Q: The target is a DUF2505 domain-containing protein from Alcanivoracaceae, and the binder is a nanobody. These are the two sequences I'm starting from, each numbered straight along its chain.
Target: MQFNESNRYPFPACAVVQVFGDKDYFITKYTGAGASNIQLLDEQQDDGKTRIAVSRQVDIDVDVPAFARKFVPDTITVVQVDSWDQTTLRGHLDIQFKGMPAVVKCDMTLADENDGCVLNLHFSVSINVPIVGDKLAKVLGADLKKKFQRDSHHAQEVMAEFVQRYL
Starting binder: QVQLQESGGGLVQPGGSLRLSCAASGSSFIGLLMGWYRQTPGNQRELVATISLRRVTYYADSLKGRFTISRENAENTVYLQMNSLKPEDTAIYYCKYIELPRPGVFNIYWGQGTQVTVSS

Computed backbone of the complex, before any changes:
């Protein structure tokens, strides 16, 4: 399953991309979005390239159809790795799900737009389960899309707190 | 439509103080980020200070603790207290106001500017 999302920030792309390399931005964002058991697993910054890995416990927010209830728990632990190249303004994220053979990948671009910038995201969701894997990926993809749309305003608010350091 | 009303500029002697204010009217929203910039002739606007909705502040390093930014959310107003003013602080001071009217949308507004002149 693949889908596109976007968010906009009232700040220059060169400032926003630096926040995407700041561990405290992710911890604050995930906390405010209702995640629990948030742990920083890795933080790297070298030559304008950044990598932040965080584990967190999240709830599944969409209605799970009857066939999927055995495969999709109400609450799951995820490991998300966000990587950015601050020179090219290109990013990538991976989400791995503990106890479920799900892979989420997202290609990201950040570009200046008028007085701000736009973040474009291209998600890919796959679940390696015979027969039902595509249907399960659709359920997980709907949850990710719902969370992204629900949390876009919160992400803008958290960005404003951290971006001040890089203006 | 949002309008920013700046006030509090003027002429002061070195070592004096001024308090700038900027009130945002015509908005149903409280400013996400409000701030002050200043500009001298022939130069770009430079950041002076910003304050977030939760009152987290940032100051340009050049101010050396002489300026204090604050906000009153009930009045959608930002203030800049400027103490120990120096001739190099002479500039037009501009208010910047950022709001988020709905998810995925933002608006940025600038004030018309207020002149601050520091001379004996």
């Amino acid at each position: 399953m693949q889908f596109n999302e976007s968010n906009r920030y009232p700040f220059p792309a060169c400032a926003v991309v630096q926040v995407f390399g700041d561990k405290d931005y992710f911890i604050t964002k995930y906390t405010g979005a209702g995640a629990s058991n948030i742990q920083l697993l890795d933080e790297q910054q070298d030559d304008g390239k950044t990598r932040i890995a965080v584990s967190r416990q999240v709830d599944i927010d969409v209605d799970v159809p009857a066939f999927a209830r055995k495969f999709v728990p109400d609450t799951i632990t995820v490991v998300q790795v966000d990587s950015w190249d601050q020179t090219t303004l290109r990013g990538h994220l991976d989400i791995q799900f503990k106890g479920m053979p799900a892979v989420v990948k997202c290609d990201m671009t950040l570009a200046d737009e008028n007085d701000g910038c736009v973040l474009n995201l291209h998600f890919s969701v796959s679940i390696n389960v015979p027969i039902v894997g595509d249907k399960l990926a659709k359920v997980l993809g709907a949850d990710l899309k719902k969370k992204f749309q629900r949390d876009s305003h919160h992400a803008q608010e958290v960005m404003a707190e951290f971006v001040q350091r890089y203006l | 439509q949002v309008q920013l009303q700046e006030s509090g500029g003027g002429l002061v002697q070195p070592g004096g103080s001024l308090r700038l204010s900027c009130a945002a009217s015509g908005s149903s929203f409280i400013g996400l980020l409000m701030g002050w910039y200043r500009q001298t002739p022939g130069n770009q606007r430079e950041l002076v200070a910003t304050i977030s909705l939760r009152r987290v502040t940032y100051y340009a390093d050049s101010l050396k603790g002489r300026f204090t930014i604050s906000r009153e959310n009930a009045e959608n107003t930002v203030y800049l207290q400027m103490n120990s003013l120096k001739p190099e602080d002479t500039a037009i001071y501009y208010c910047k106001y950022i709001e988020l009217p709905r998810p995925g949308v933002f608006n940025i507004y600038w004030g018309q500017g207020t002149q601050v002149t520091v001379s004996s």
How does the starting design sit?

A: All three binder loops take part. In CDR1, L32 lies against E157 and A160 of the target, and L33 against its F11 and Q164. In CDR2, T50 hydrogen-bonds to target Q164, Y58 packs on that same residue, S52 hydrogen-bonds to target E161, and V56 rests on E161. In CDR3, I98 meets target P10, L100 sits on target H153 and Q156, F106 covers target R8, Y9 and P10, and I108 reaches target P10 and D115. So the target offers a helical face with polar and acidic side chains, beside a greasier patch around P10 and F11. Both the structures and the verdicts that follow are computed, judged from modelled complexes and how their interfaces score, not measured.

Q: The first trial makes two replacements: V to Y at position 56, and L to I at position 100. V56 packs on target E161, and L100 on target H153 and Q156. Does the pair tend to improve or spoil binding?

A: It tends to spoil it, by a large predicted margin, so the starting design remains the current lead. Neither Y56 nor I100 gets a placement the model trusts. Y is much bulkier than V, and I carries its branch closer to the backbone than L, so either could upset the packing; the trial can't say which.

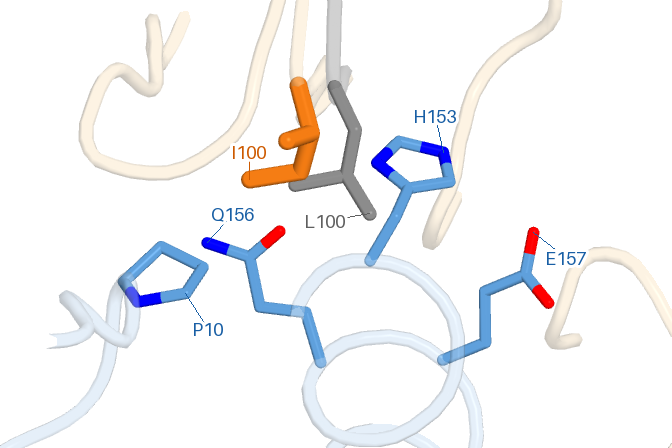
Close-up of L to I at position 100, near target P10, H153, Q156 and E157, with the old side chain in gray, the new one in orange and the target's residues in blue. Throughout, dashed lines are the polar contacts of just the one model drawn; the text goes by what most predictions agree on, which may be fewer bonds.

Q: The next trial changes only position 100, L to F, where L100 packs on target H153 and Q156. Better binder, worse binder, or equivalent?

A: Worse binder, by prediction, and plainly so. The current lead stays. The model can't settle where F100 goes against the target. A likely reason is size: a rigid aromatic ring may not fit the space that L fills.

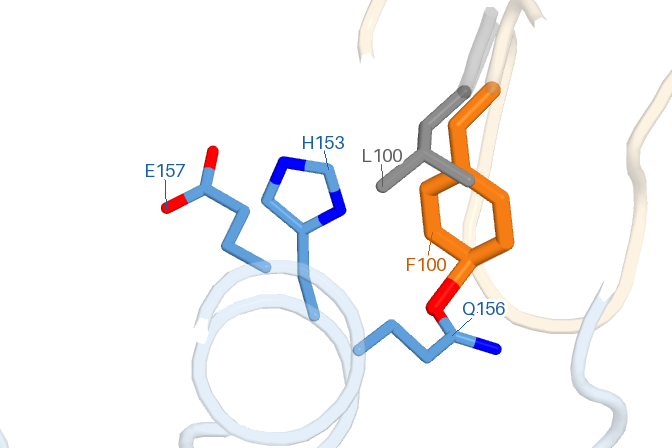
Close-up of L to F at position 100, with target H153, Q156 and E157.

Q: Now three together: L to T at position 33, L to M at position 100, and G to T at position 104. L33 packs on target F11 and Q164, L100 on target H153 and Q156, and G104 lightly brushes target N7, R8, S152 and Q156. Can I take these without worrying about losing binding?

A: No, binding likely drops, and heavily. The current lead is unchanged, and none of the three new residues has a dependable position. T33 is smaller and more polar than L, which probably suits target F11 less well, but the trial doesn't separate its effect from the other two.

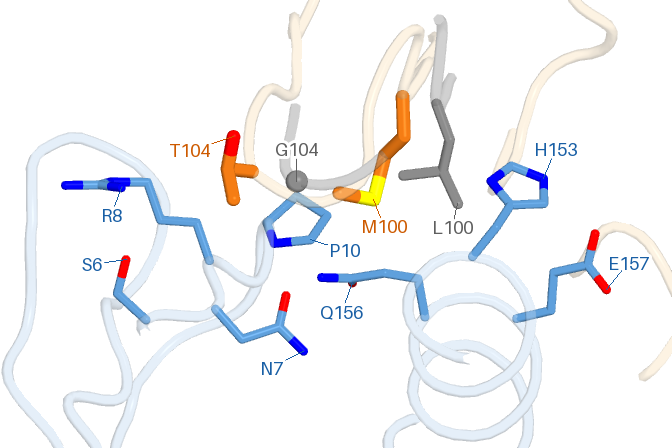
Close-up of L to M at position 100 and G to T at position 104, around target S6, N7, R8, P10, H153, Q156 and E157.

Q: This trial replaces I with E at position 98 and I with P at position 108. I98 packs on target P10, and I108 on target P10 and D115. Would that hurt how the binder sticks to the target?

A: Yes, it's predicted to hurt, and badly, so the current lead holds. Contacts for E98 and P108 can't be read with any confidence. E brings a negative charge to a spot where a greasy side chain met a proline, with acidic D115 in the same region of the target. That probably counts against it, though P108 may share the blame.

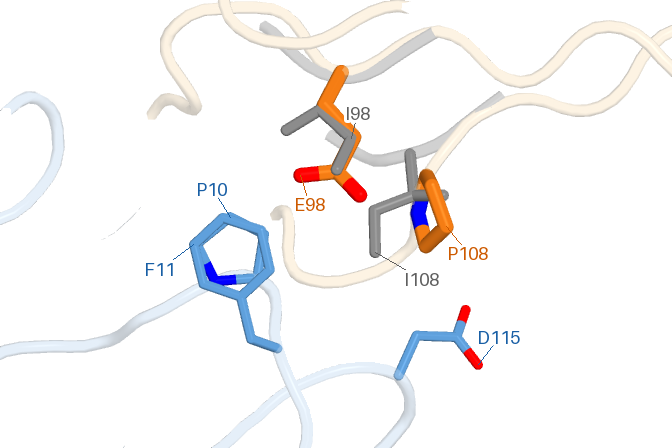
Close-up of I to E at position 98 and I to P at position 108, laid onto the earlier design's pose, with target P10, F11 and D115.

Q: Next, T to I at position 50 and F to N at position 106. T50 hydrogen-bonds to target Q164 and packs on it, while F106 covers target R8, Y9 and P10. Does this tend to improve or spoil binding?

A: It tends to spoil it, with a large predicted loss, and the current lead stays put. The model commits to no arrangement for either new residue. I has no side-chain group to hydrogen-bond with Q164, and N lacks the aromatic surface of F. Either loss could matter, and here they come together.

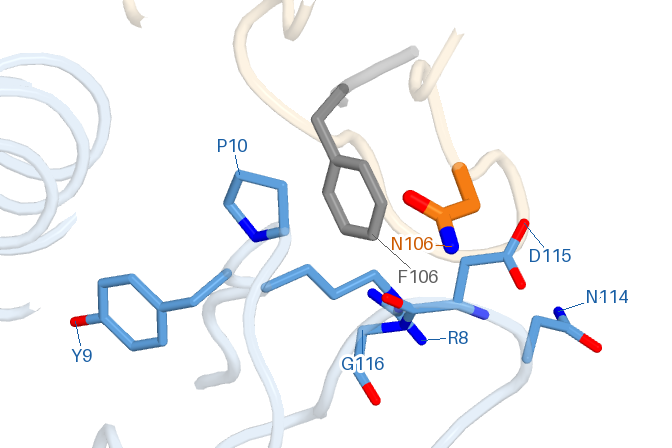
Close-up of F to N at position 106, laid onto the earlier design's pose, with target R8, Y9, P10, N114, D115 and G116.

Q: Three replacements now: L to Y at position 32, R to K at position 54, and I to F at position 98. L32 packs on target E157 and A160, R54 only grazes target E161, and I98 packs on target P10. Better, worse, or equivalent?

A: Worse binder, by a wide predicted margin. The current lead is kept, and the new side chains have no reliable contacts to report. K54 keeps the positive charge, so the bulkier aromatics at 32 and 98 look like the likelier trouble, but that is only an inference.

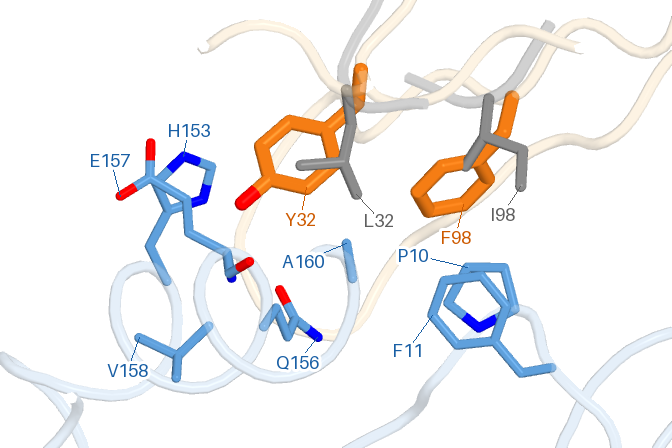
Close-up of L to Y at position 32 and I to F at position 98, with target P10, F11, H153, Q156, E157, V158 and A160.

Q: This trial has V to F at position 56, L to R at position 100, and F to Y at position 106. V56 packs on target E161, L100 on target H153 and Q156, and F106 on target R8, Y9 and P10. Can I make these without worrying about losing binding?

A: No, binding likely drops, again by a lot in the predictions, and the current lead remains. None of the three settles into a trustworthy pose. R100 puts a positive charge where a greasy side chain had packed, which is a plausible cause, but the other two changes can't be cleared.

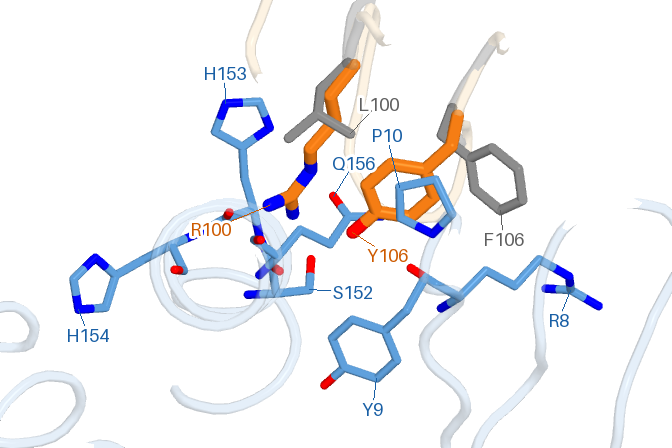
Close-up of F to Y at position 106 and L to R at position 100, laid onto the earlier design's pose, with target R8, Y9, P10, S152, H153, H154 and Q156.

Q: Next, L to I at position 53 and F to L at position 106. L53 has no steady contact with the target, and F106 packs on target R8, Y9 and P10. Would this hurt how the binder sticks?

A: Yes, it's predicted to hurt, severely. The current lead doesn't change, and neither new side chain can be placed with confidence. Since L53 was touching nothing steadily, the change at 106 is the stronger suspect: L stays greasy but gives up the flat aromatic ring.

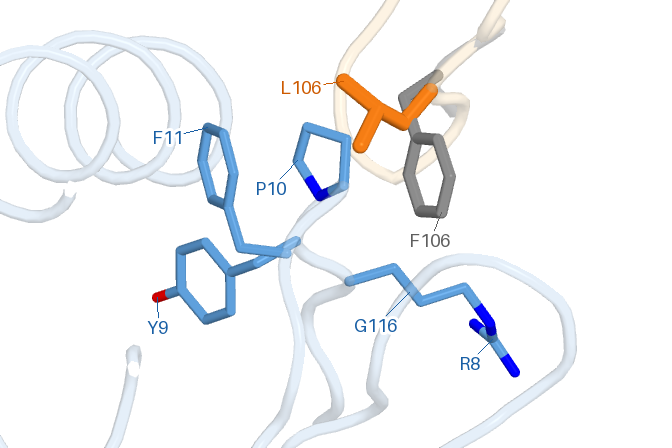
Close-up of F to L at position 106, laid onto the earlier design's pose, with target R8, Y9, P10, F11 and G116.

Q: Now L to Y at position 33, V to N at position 56, and Y to Q at position 58. L33 packs on target F11 and Q164, V56 on target E161, and Y58 on target Q164. Does the set tend to improve or spoil binding?

A: It tends to spoil it, by a large predicted amount, so the current lead carries on. The model is unsure of all three new residues. The set swaps two packing side chains for polar ones and makes a third bulkier, so lost packing is a reasonable guess, without a single culprit.

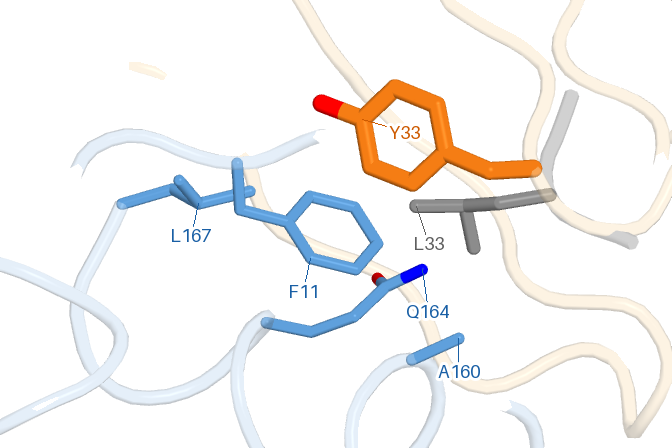
Close-up of L to Y at position 33, with target F11, A160, Q164 and L167.

Q: This trial takes S to N at position 52, Y to N at position 58, and G to R at position 104. S52 hydrogen-bonds to target E161, Y58 packs on target Q164, and G104 brushes target N7, R8, S152 and Q156. Better, worse, or equivalent?

A: Worse binder, and far worse by prediction. The current lead stands, with no firm contacts for the new residues. R104 would bring a long, positively charged side chain close to target R8, where like charges repel. That may contribute, but the two CDR2 changes are tangled up with it.

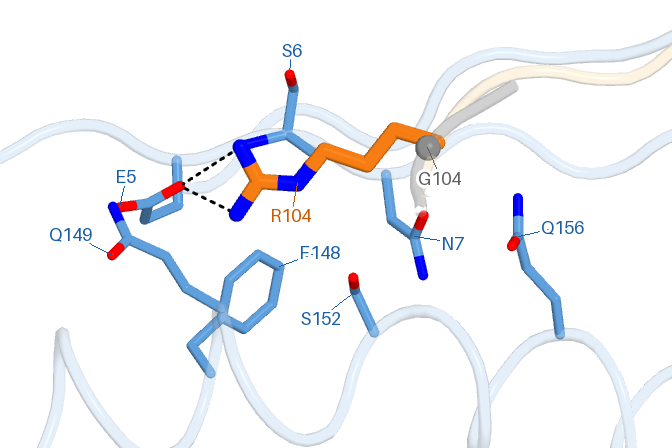
Close-up of G to R at position 104, with target E5, S6, N7, F148, Q149, S152 and Q156.

Q: Next, R to G at position 54 and F to G at position 106. R54 grazes target E161, and F106 packs on target R8, Y9 and P10. Can I do that without worrying about losing binding?

A: No, binding likely drops, and steeply. The current lead is retained, and the model finds no pose it can stand behind. G106 has no side chain at all to cover R8, Y9 and P10, which is probably the larger loss, though G54 also removes a positive charge near an acidic residue.

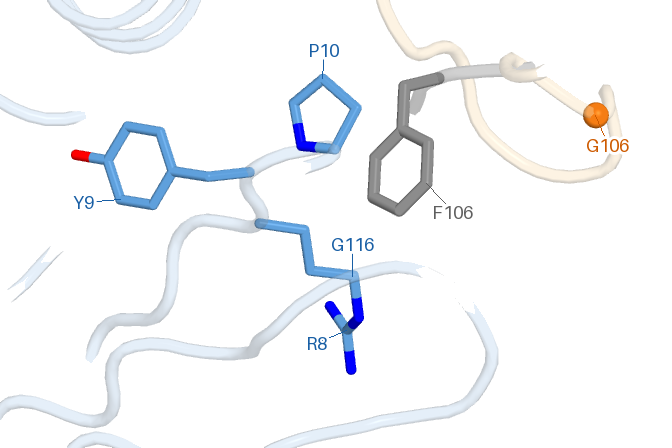
Close-up of F to G at position 106, laid onto the earlier design's pose, with target R8, Y9, P10 and G116.

Q: A single replacement: L to I at position 32, where L32 packs on target E157 and A160. Would it hurt how the binder sticks to the target?

A: No, it should help, actually; the predicted gain is plain, and the design with I32 becomes the current lead. I32 packs on target A160 but no longer on E157, while S52 now packs on target E161. L and I are equally greasy and the same size, so the contacts don't really explain the gain.

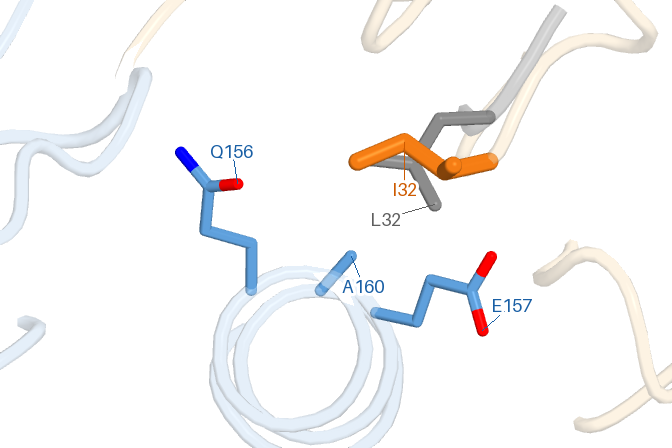
Close-up of L to I at position 32, with target Q156, E157 and A160.

Q: On that lead, L to M at position 100, alone. L100 packs on target H153 and Q156. Does it tend to improve or spoil binding?

A: It tends to spoil it, with a large predicted drop, so the lead with I32 stays. M100 has no confident placement. M is greasy like L but longer and more flexible, which may make it harder to hold in place; the contacts themselves offer no clear explanation.

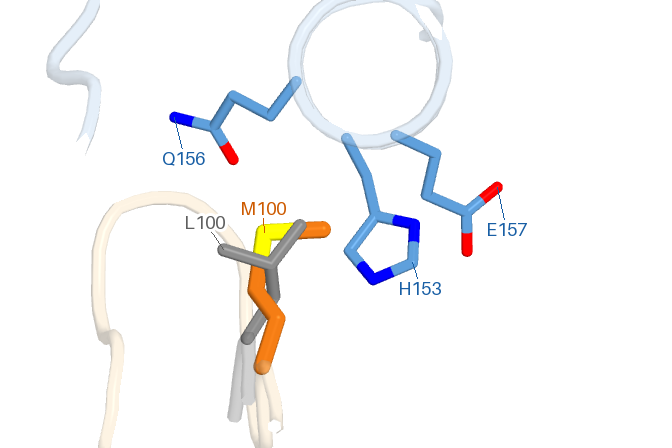
Close-up of L to M at position 100, with target H153, Q156 and E157.

Q: Now T to D at position 57 and Y to S at position 58. T57 barely reaches target Q164, and Y58 packs on target Q164 and R165. Better, worse, or equivalent?

A: Better binder, by prediction, and clearly so. Both replacements are carried into the current lead. S58 still packs on target Q164, and its side chain now hydrogen-bonds to that residue's backbone, though the contact with R165 is gone. D57 touches Q164 as faintly as T57 did. The new hydrogen bond may repay the lost ring, but the two changes were not tried apart.

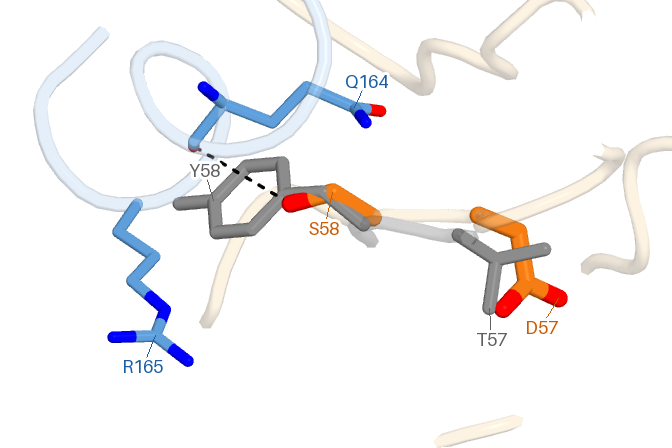
Close-up of Y to S at position 58 and T to D at position 57, with target Q164 and R165.

Q: Three on the new lead: I back to L at position 32, L to M at position 100, and P to L at position 101. I32 packs on target E157 and A160, L100 on target H153, Q156 and E157, and P101 has no steady contact. Can I make these without worrying about losing binding?

A: Yes, binding should improve, plainly in the predictions, and all three enter the current lead. L32 keeps E157 and A160, M100 keeps H153 and Q156, and L101 still touches nothing steadily. Elsewhere, the backbone of I51 hydrogen-bonds to target Q164, P103 packs on target S152, and F106 adds target Q156, while S52 loses its hydrogen bond to E161. These extra contacts may account for the gain, but no one replacement can claim it.

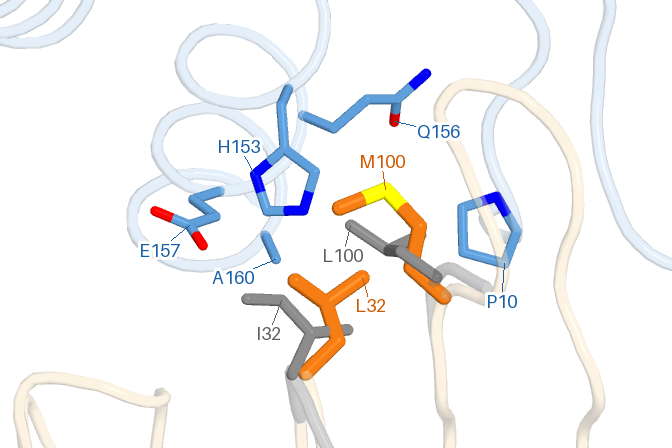
Close-up of L to M at position 100 and I to L at position 32, with target P10, H153, Q156, E157 and A160.

Q: Next, L to K at position 32 and G to F at position 104. L32 packs on target E157 and A160, and G104 brushes target R8 and Q156. Would this hurt how the binder sticks?

A: Yes, it's predicted to hurt, by a wide margin, and the current lead is unchanged. Neither K32 nor F104 can be placed reliably. K might have been expected to like acidic E157, but it also puts a charge where L packs on A160. That could explain part of the loss, with F104 an equal suspect.

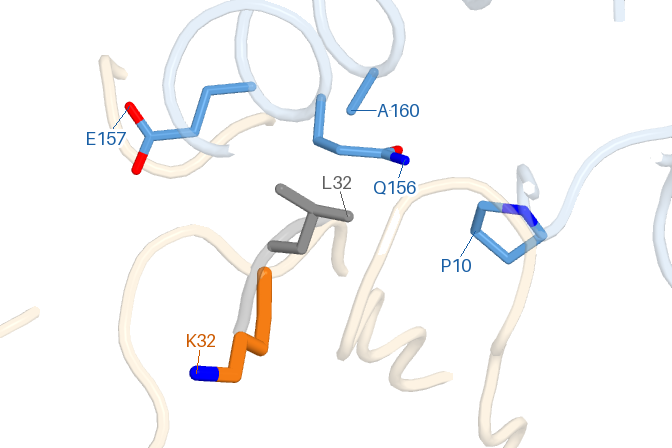
Close-up of L to K at position 32, laid onto the earlier design's pose, with target P10, Q156, E157 and A160.

Q: Which design comes out on top, and how does it differ from the start?

A: The lead from the trial that brought in M100 and L101 is the overall best, and it is predicted to bind far better than the start. It carries four differences: D57, S58, M100 and L101. Position 32 is back to its original L.
Final binder: QVQLQESGGGLVQPGGSLRLSCAASGSSFIGLLMGWYRQTPGNQRELVATISLRRVDSYADSLKGRFTISRENAENTVYLQMNSLKPEDTAIYYCKYIEMLRPGVFNIYWGQGTQVTVSS

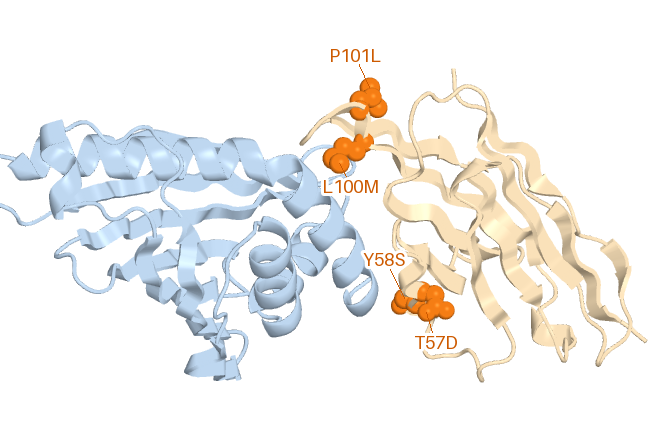
The whole final complex, with the target in pale blue, the binder in pale orange and the side chains that differ from the start as orange spheres.

Q: So what does this target want from a binder?

A: Against the target's P10 and its neighbors, the predictions favor greasy CDR3 side chains. F106 is the anchor, covering R8, Y9, P10 and Q156; N, Y, L and G there all sat in losing sets. I98 packs on P10, and both E and F lost there, again in company.

Along the helix, they favor a mid-sized aliphatic at position 32, where L and I both appear in leads, while Y and K appear only in losing sets. L33 belongs against F11 and Q164; T and Y fared badly there, though never alone. Position 100 depends on its surroundings: M lost alone, yet belongs to the best design once D57 and S58 are present and L32 and L101 arrive with it. F lost there alone, and I and R lost in sets.

CDR2 should be more polar. T50 and S58 hydrogen-bond to Q164, and R54 forms a salt bridge with E161 in the final model. At position 58, S works alongside D57, whereas Q and N appeared only in losing sets. Small V56 looks safer than Y, F or N.

The predictions also advise against filling position 104, where T, R and F each came with a loss, and against placing charge where greasy packing does the work. Most of these losses came from combined replacements, so they are leanings, not rules, and whether any of these designs really binds is unknown.